Refining a nanobody against a phage head-tail connector protein

The target is a phage gp6-like head-tail connector protein from Lacticaseibacillus saniviri, or possibly one domain of it. The binding site spans helices and an adjoining loop, mixing hydrophobic, polar and charged side chains.

Target sequence: MHITHSGEDEYLQDLLDQAQKAVGEITGDTVEGETLPPEFQELIFERARYAYNDQLEFFNENFRDALLSRALQNYKPGGDTDE

Starting nanobody: QVQLQESGGGLVQPGGSLRLSCAASGSDFRILISGWYRQTPGNQRELVATIWSNGRILYADSLKGRFTISRENAENTVYLQMNSLKPEDTAIYYCKYYIFDKRLGFQDYWGQGTQVTVSS

Co-folded model of the target and the binder:
Amino acid sequence: MHITHSGEDEYLQDLLDQAQKAVGEITGDTVEGETLPPEFQELIFERARYAYNDQLEFFNENFRDALLSRALQNYKPGGDTDE
Amino acid sequence: QVQLQESGGGLVQPGGSLRLSCAASGSDFRILISGWYRQTPGNQRELVATIWSNGRILYADSLKGRFTISRENAENTVYLQMNSLKPEDTAIYYCKYYIFDKRLGFQDYWGQGTQVTVSS
Repeated sequence: MHITHSGEDEYLQDLLDQAQKAVGEITGDTVEGETLPPEFQELIFERARYAYNDQLEFFNENFRDALLSRALQNYKPGGDTDE
Repeated sequence: QVQLQESGGGLVQPGGSLRLSCAASGSDFRILISGWYRQTPGNQRELVATIWSNGRILYADSLKGRFTISRENAENTVYLQMNSLKPEDTAIYYCKYYIFDKRLGFQDYWGQGTQVTVSS
């Protein structure tokens, strides 16, 4: 239910915030200052779209190659680290 | 439907400046992310800068400091101020909007493109 102007804006922002957290946990992408990788931005938008359309269970499979590519680009020699 | 109107491109000398603008019009939509990409012949479009509804800004690293993105919320318009222009900045510049449409949901739209030529 996407009901009021202020409530709708908050709901949409929550979808984007949740998408950023979830994608970042998979890919290792973070926001550093005013820099955000373009591929991370695209994945955030698409996950929010899937969530809005009640299709979230398909997101990881449909974007698996893109998610993996980001994760491989973010791999840091010397071990796993939390971000 | 959302329609985008780009302006501000043209021919400029090296070291010069241009300000691009892109206004979004339509009904029943919210802007989530807006920004600029550019494309040279034979290459994919590359990000220049975006600005998010919450104020977050993203720049391509090589362009930070020379280009500044800003937004006028009352006019649904995003701007790109380009300073210290170099011949390698010659490209077609496209605005892009990521929006939420009340009827269609999450949608994204490209502008028609505007040519920027930096030539001595």

Residues are numbered sequentially along each chain, not by an antibody scheme. All structures and binding outcomes here are computed, and none has been measured. Each trial alters the running best, which at first is the starting nanobody.

What do I99->F and F106->L do in the binder's CDR3? I99 only grazes target F45, while F106 rests against target L12, L15, F45, A48, R49 and Y52.

Predicted affinity falls. Binder F99 remains peripheral, L106 misses target L12 and L15, and binder K102 loses its salt bridge to target E8. Leucine probably underfills the pocket, though the swaps are not tested separately.

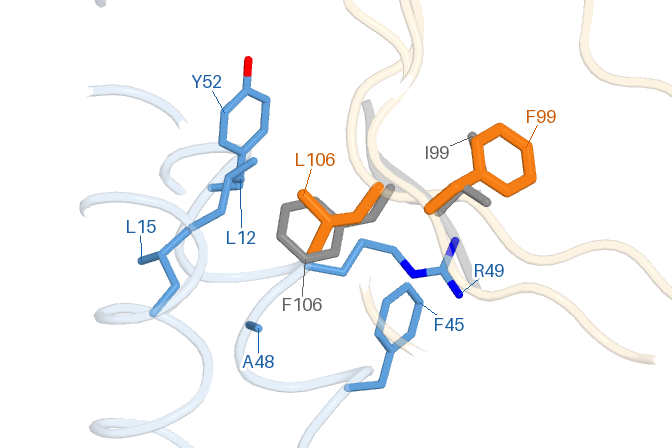
F106->L and I99->F near target L12, L15, F45 and Y52, with old side chains gray, new ones orange and target residues blue. The close-ups each come from a single predicted structure, whose polar contacts are dashed; some don't hold up in repeat predictions, and the text doesn't count them.

Binder Y98 hydrogen-bonds to target E42 and lies against target F45, which also lines the pocket holding binder F106. How do Y98->S and F106->E fare?

The pair is predicted to be strongly deleterious, and no reliable bound arrangement emerges. Removing both rings while putting a charge into a largely hydrophobic pocket is a plausible cause.

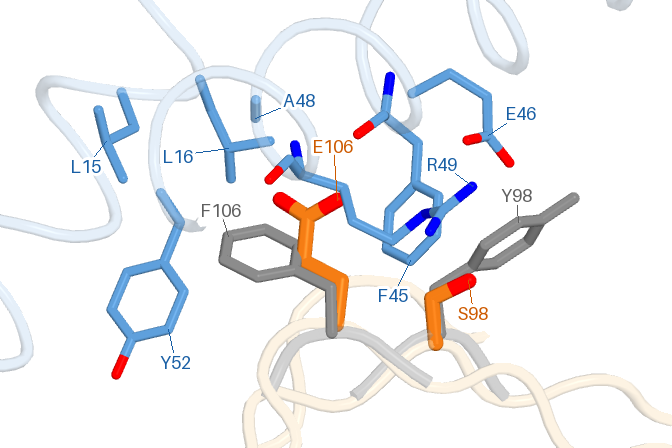
F106->E and Y98->S laid onto the earlier design's pose, near target L15, F45, R49 and Y52.

In CDR2, T50 hydrogen-bonds to target Q41 and N54 brushes target Q13. What follows from T50->I with N54->S?

Predicted affinity falls sharply, and the binder cannot be placed with confidence. Isoleucine lacks threonine's hydroxyl, so a lost hydrogen bond may be responsible, although N54->S could contribute.

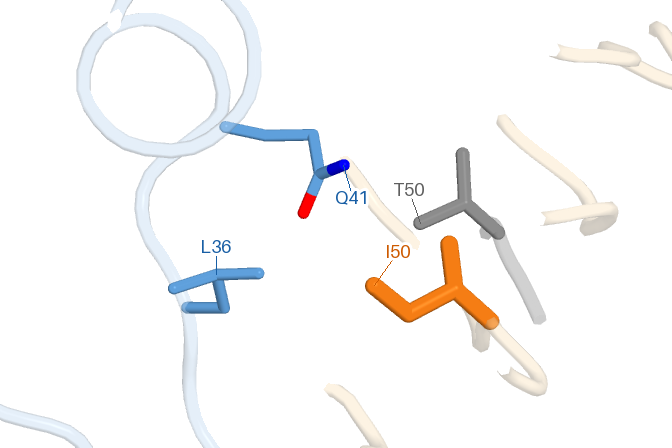
T50->I beside target L36 and Q41.

What happens with Y98->H alone, which changes the binder ring touching target E42 and F45?

The swap is predicted to be deleterious. Histidine keeps a hydrogen bond to target E42 and contact with target F45, but stops packing against that glutamate. Binder R30 also loses its salt bridge to target E8. Tyrosine's larger ring seems to matter alongside its hydrogen bond.

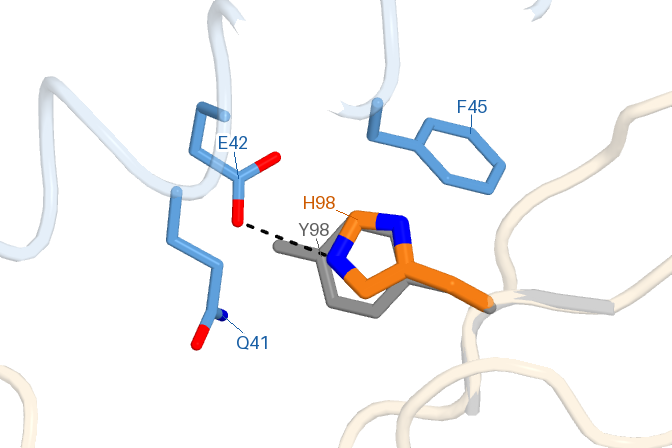
Y98->H with target Q41, E42 and F45.

Binder I57 skims target E34, and binder L104 has no stable contact. What is the effect of I57->L with L104->G?

Predicted affinity rises, and this becomes the running best. Neither new residue gains a contact. Elsewhere, binder L58 now meets target E34, while binder K102 loses its salt bridge to target E8. These shifts do not clearly explain the gain.

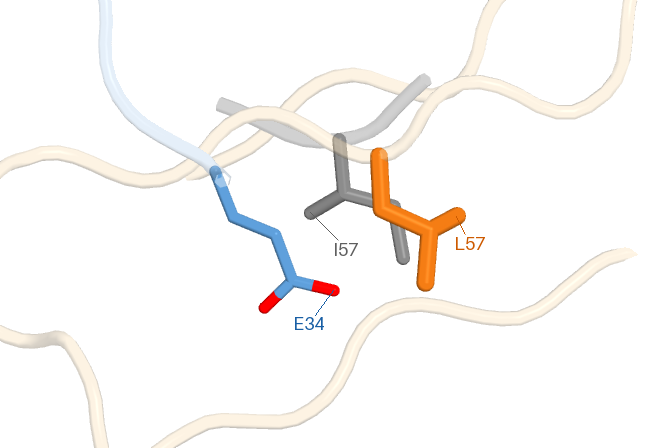
I57->L next to target E34.

How does the binder respond to I33->H and Y59->N? I33 leans on target Q41, while Y59 lies against target E34 and shares a backbone-to-backbone hydrogen bond with it.

Predicted affinity falls steeply. Binder H33 adds a hydrogen bond to target Q41 and contact with target F45, while binder N59 keeps only the backbone bond. Binder K96 and Y98 lose their bonds to target E42. The losses apparently outweigh the gains, but neither swap can be singled out.

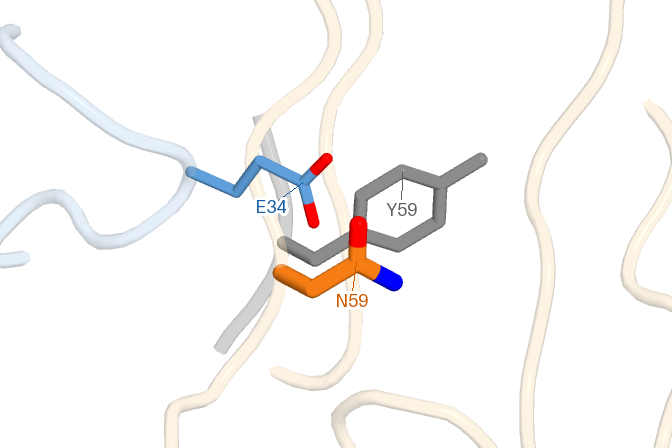
Y59->N alongside target E34.

Binder L57 makes only glancing contact with target E34. What does L57->T do?

It is predicted to be deleterious. Threonine has no lasting contact, and binder F100 slips away from target E8. A short, beta-branched residue may suit this position less well than leucine, though the contacts offer little evidence.

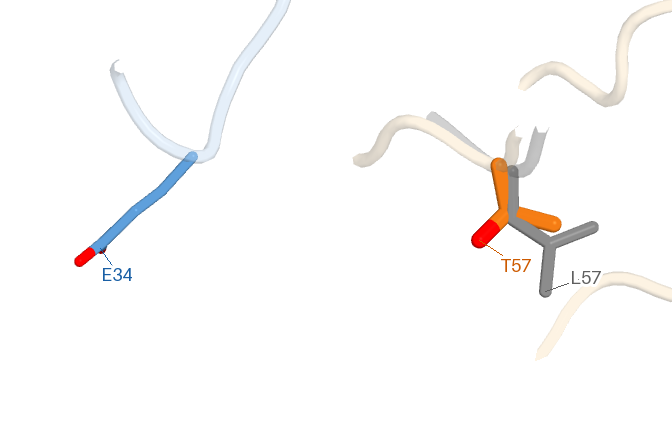
L57->T near target E34.

Next door, binder L58 lies along target loop residues E34, T35 and L36. How does L58->A compare?

The swap is predicted to be neutral and is not kept. Alanine still touches target L36, which binder W52 now also reaches. Binder Y59 loses its hold on target E34, and binder K96 its salt bridge to target E42. Leucine's bulk appears dispensable here.

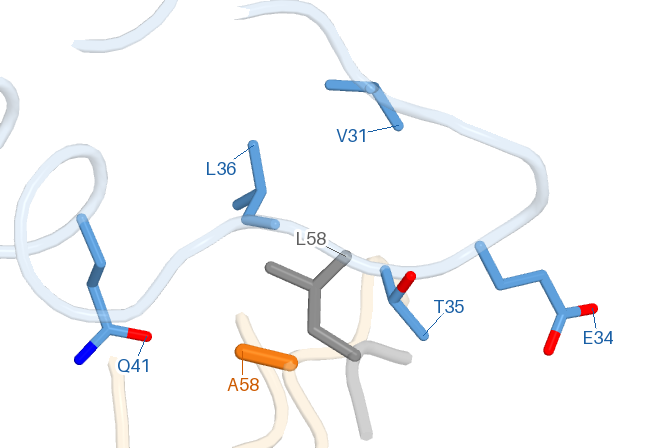
L58->A facing target E34, T35 and L36.

What about L58->N, replacing the same leucine against the same target loop?

Predicted affinity rises, and N58 joins the running best. It stays against target L36 and hydrogen-bonds to that residue's backbone, while binder L57 settles onto target E34. The likely advantage is that an amide can pair with the loop's backbone, as leucine and alanine side chains cannot.

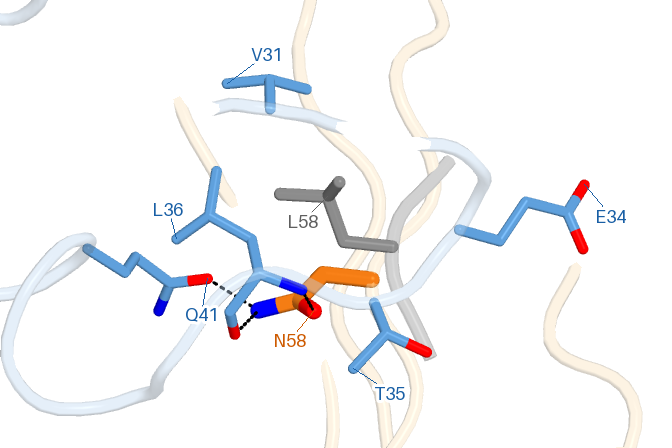
L58->N with target E34, T35, L36 and Q41.

Binder S53 now just brushes target Q13, and binder R56 hydrogen-bonds to target Q20. What comes of S53->M with R56->L?

The pair is predicted to be beneficial, and both swaps carry forward. Binder M53 nestles against target L12, Q13 and L16, binder L56 only skims target V31, and binder K64 gains a salt bridge to target E34. Methionine's reach into a hydrophobic patch may outweigh the lost hydrogen bonding, but its share is not isolated.

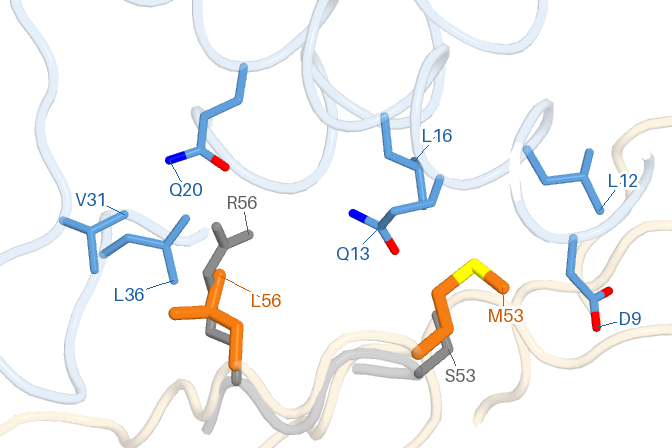
S53->M and R56->L among target L12, Q13, L16, Q20 and V31.

Binder N58 at this point hydrogen-bonds to target Q41 as well as the backbone of target L36. How does N58->K fare?

Predicted affinity is about unchanged, so asparagine stays. Lysine lies along target T35 and L36 and hydrogen-bonds to the backbone of target V31 and G33. Either way of bonding to the loop's backbone seems to serve.

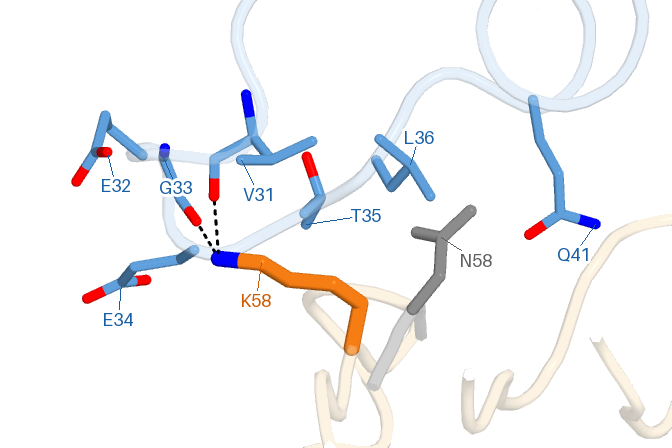
N58->K beside target V31, G33, T35 and L36.

What results from I33->F and F100->V? Binder I33 touches target Q41, and binder F100 covers target E8, L12 and Y52.

Predicted affinity falls. Binder F33 adds contact with target F45, but V100 no longer reaches target E8, and binder Y37 loses its hydrogen bond to target Q41. Valine may be too small, or the new ring may disturb its neighbors.

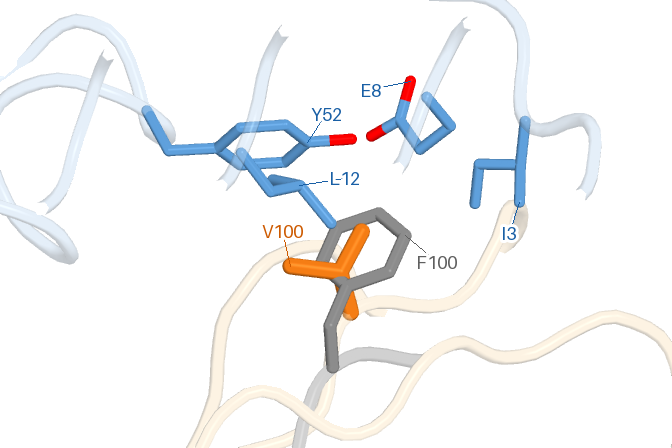
F100->V near target E8, L12 and Y52.

Binder K96 now sits at the fringe of target E42, while binder F106 still fills its pocket. What do K96->L and F106->M bring?

They are predicted to be strongly deleterious. Binder L96 makes no persistent contact, M106 misses target L12 and L15, and binder Y98 disengages from target E42. Like leucine earlier, methionine probably cannot fill the space the ring occupies.

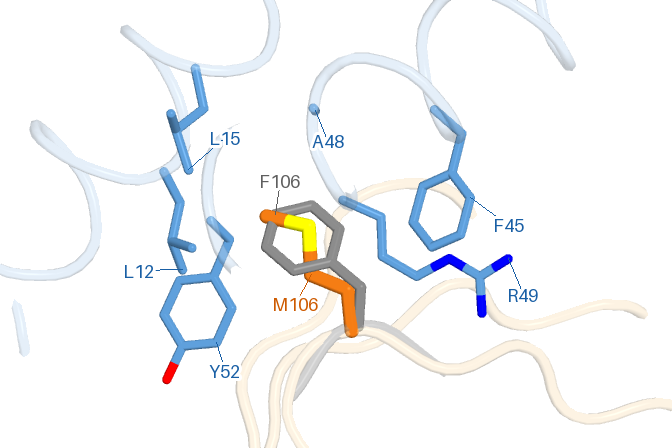
F106->M amid target L12, L15, F45 and Y52.

And K96->T by itself, replacing the lysine that lightly touches target E42?

Predicted affinity falls. Threonine has no stable partner, and binder K64 loses its salt bridge to target E34. Lysine's positive charge may help near this acidic surface even without close contact, which would also fit the trial containing K96->L.

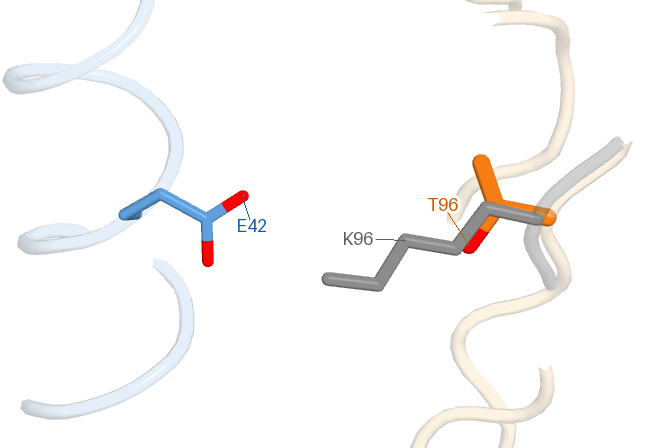
K96->T opposite target E42.

Binder F100 and F106 both press on target L12 and Y52, among other residues. What happens with F100->L and F106->R?

Predicted affinity falls a long way, with no trustworthy model of the complex. Lost aromatic surface and the cost of burying arginine's charge are likely reasons.

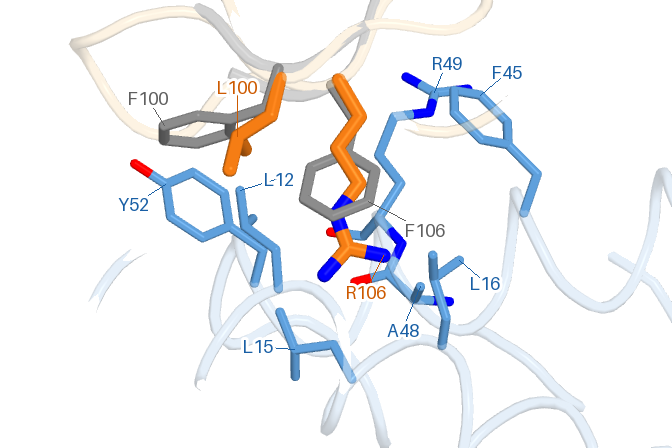
F106->R and F100->L laid onto the earlier design's pose, near target L12, L15, F45 and Y52.

How do K102->R and Q107->A fare? Binder K102 has faint contact with target E8 and Y52, as binder Q107 does with target F45.

The pair is predicted to be neutral, leaving the running best as it is. Arginine forms a salt bridge with target E8, and alanine grazes target F45 and R49. A salt bridge at the rim may add little because water competes for both charges.

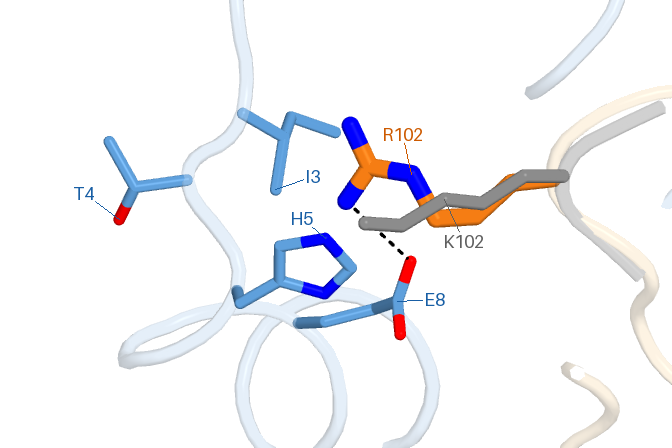
K102->R near target H5 and E8.

Binder L57 rests on target E34, and binder N58 bonds to target L36 and Q41. What is the effect of L57->N with N58->P?

Predicted affinity falls sharply. Binder N57 loses contact, and P58 touches target L36 without the hydrogen bonds. Since alanine is tolerated at binder position 58, missing bonds seem an incomplete explanation. Proline may distort the strand, and losing L57 may add to the cost.

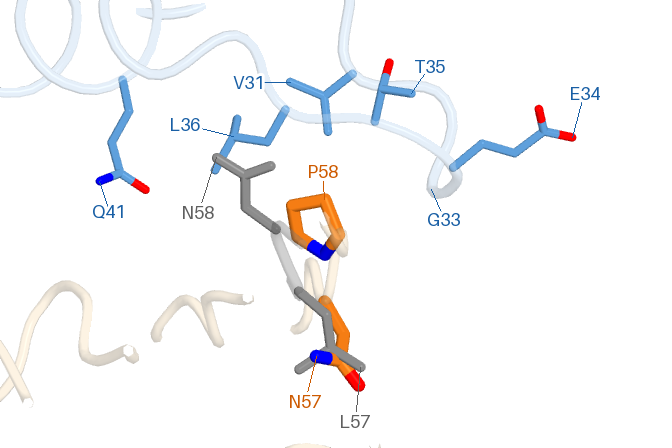
N58->P and L57->N along target E34, T35, L36 and Q41.

What follows from L56->N and F100->I? Binder L56 skims target V31, and binder F100 lies over target E8, L12 and Y52.

The combination is predicted to be strongly deleterious. Asparagine merely brushes target Q20, isoleucine loses target E8, and binder F106 lets go of target L15. As with valine, a branched side chain may be a poor substitute for the ring, though L56->N could share responsibility.

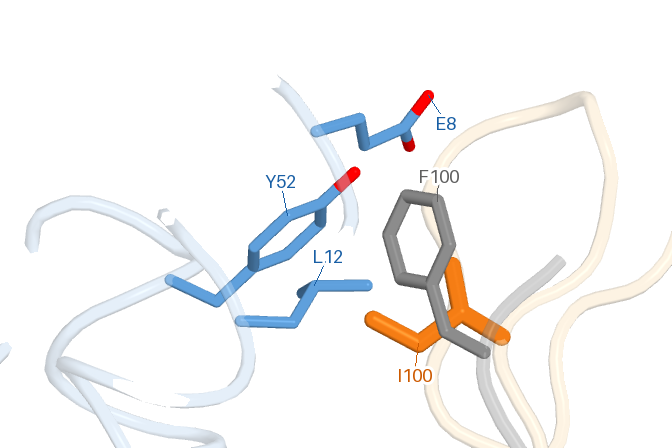
F100->I with target E8, L12 and Y52.

Binder N54 sits against target Q13, with binder L56 at the edge of target V31. What do N54->R and L56->W do?

Predicted affinity falls steeply. Arginine gains a salt bridge to target D17, and tryptophan spreads over target Q20, V31, L36 and I44. However, binder N58 and Y59 lose their hydrogen bonds to the backbone of target L36 and E34. The added bulk may pry the binder's strand from the loop, costing more than the new contacts supply.

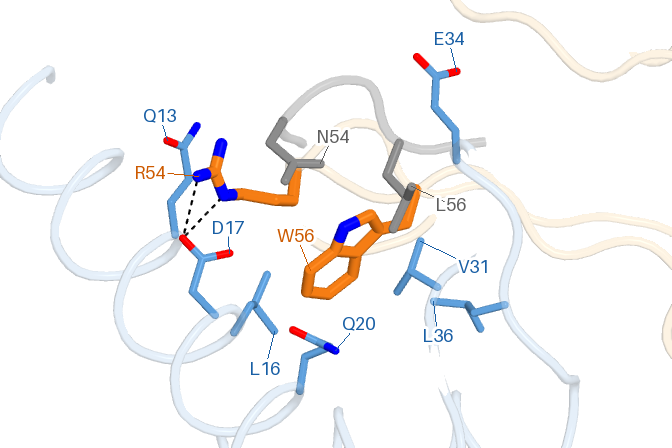
L56->W and N54->R among target Q13, D17, Q20, V31 and L36.

The overall best design carries S53->M, R56->L, I57->L, L58->N and L104->G. Its predicted affinity is far above that of the starting nanobody, and its interface is modelled with confidence.

Final sequence: QVQLQESGGGLVQPGGSLRLSCAASGSDFRILISGWYRQTPGNQRELVATIWMNGLLNYADSLKGRFTISRENAENTVYLQMNSLKPEDTAIYYCKYYIFDKRGGFQDYWGQGTQVTVSS

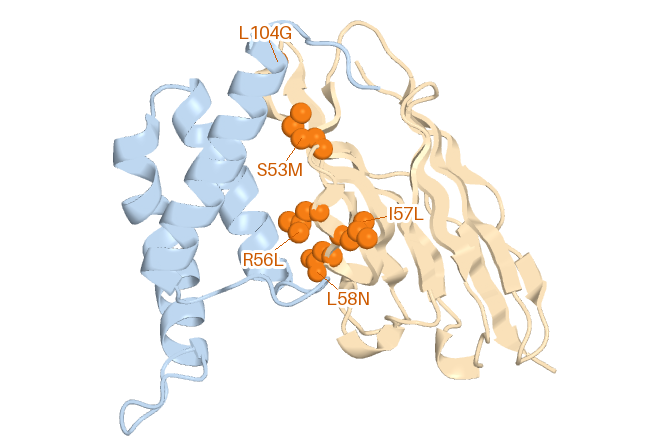
The whole final complex, with the target pale blue, the binder pale orange and side chains that differ from the start as orange spheres.

Against this target, the predictions favor an aromatic CDR3. Binder F106 fills the pocket around target L15, F45 and Y52, binder F100 covers target E8 and L12, and binder Y98 combines packing with a hydrogen bond to target E42. Every trial replacing one of these rings lowers predicted affinity, though only Y98 is changed alone. Lysine is favored at binder position 96, as is keeping binder I33 and T50 around target Q41.

In CDR2, the predictions favor leucine at 57, a side chain at 58 that can hydrogen-bond to the target loop's backbone, such as asparagine or lysine, and retention of Y59 against target E34. Binder M53, introduced together with L56, supplies hydrophobic contact with target L12 and L16. The predictions argue against smaller or charged replacements for the CDR3 rings and, on the evidence of paired swaps, against proline at binder position 58 or added bulk at 54 and 56 that loosens the bonds to the loop.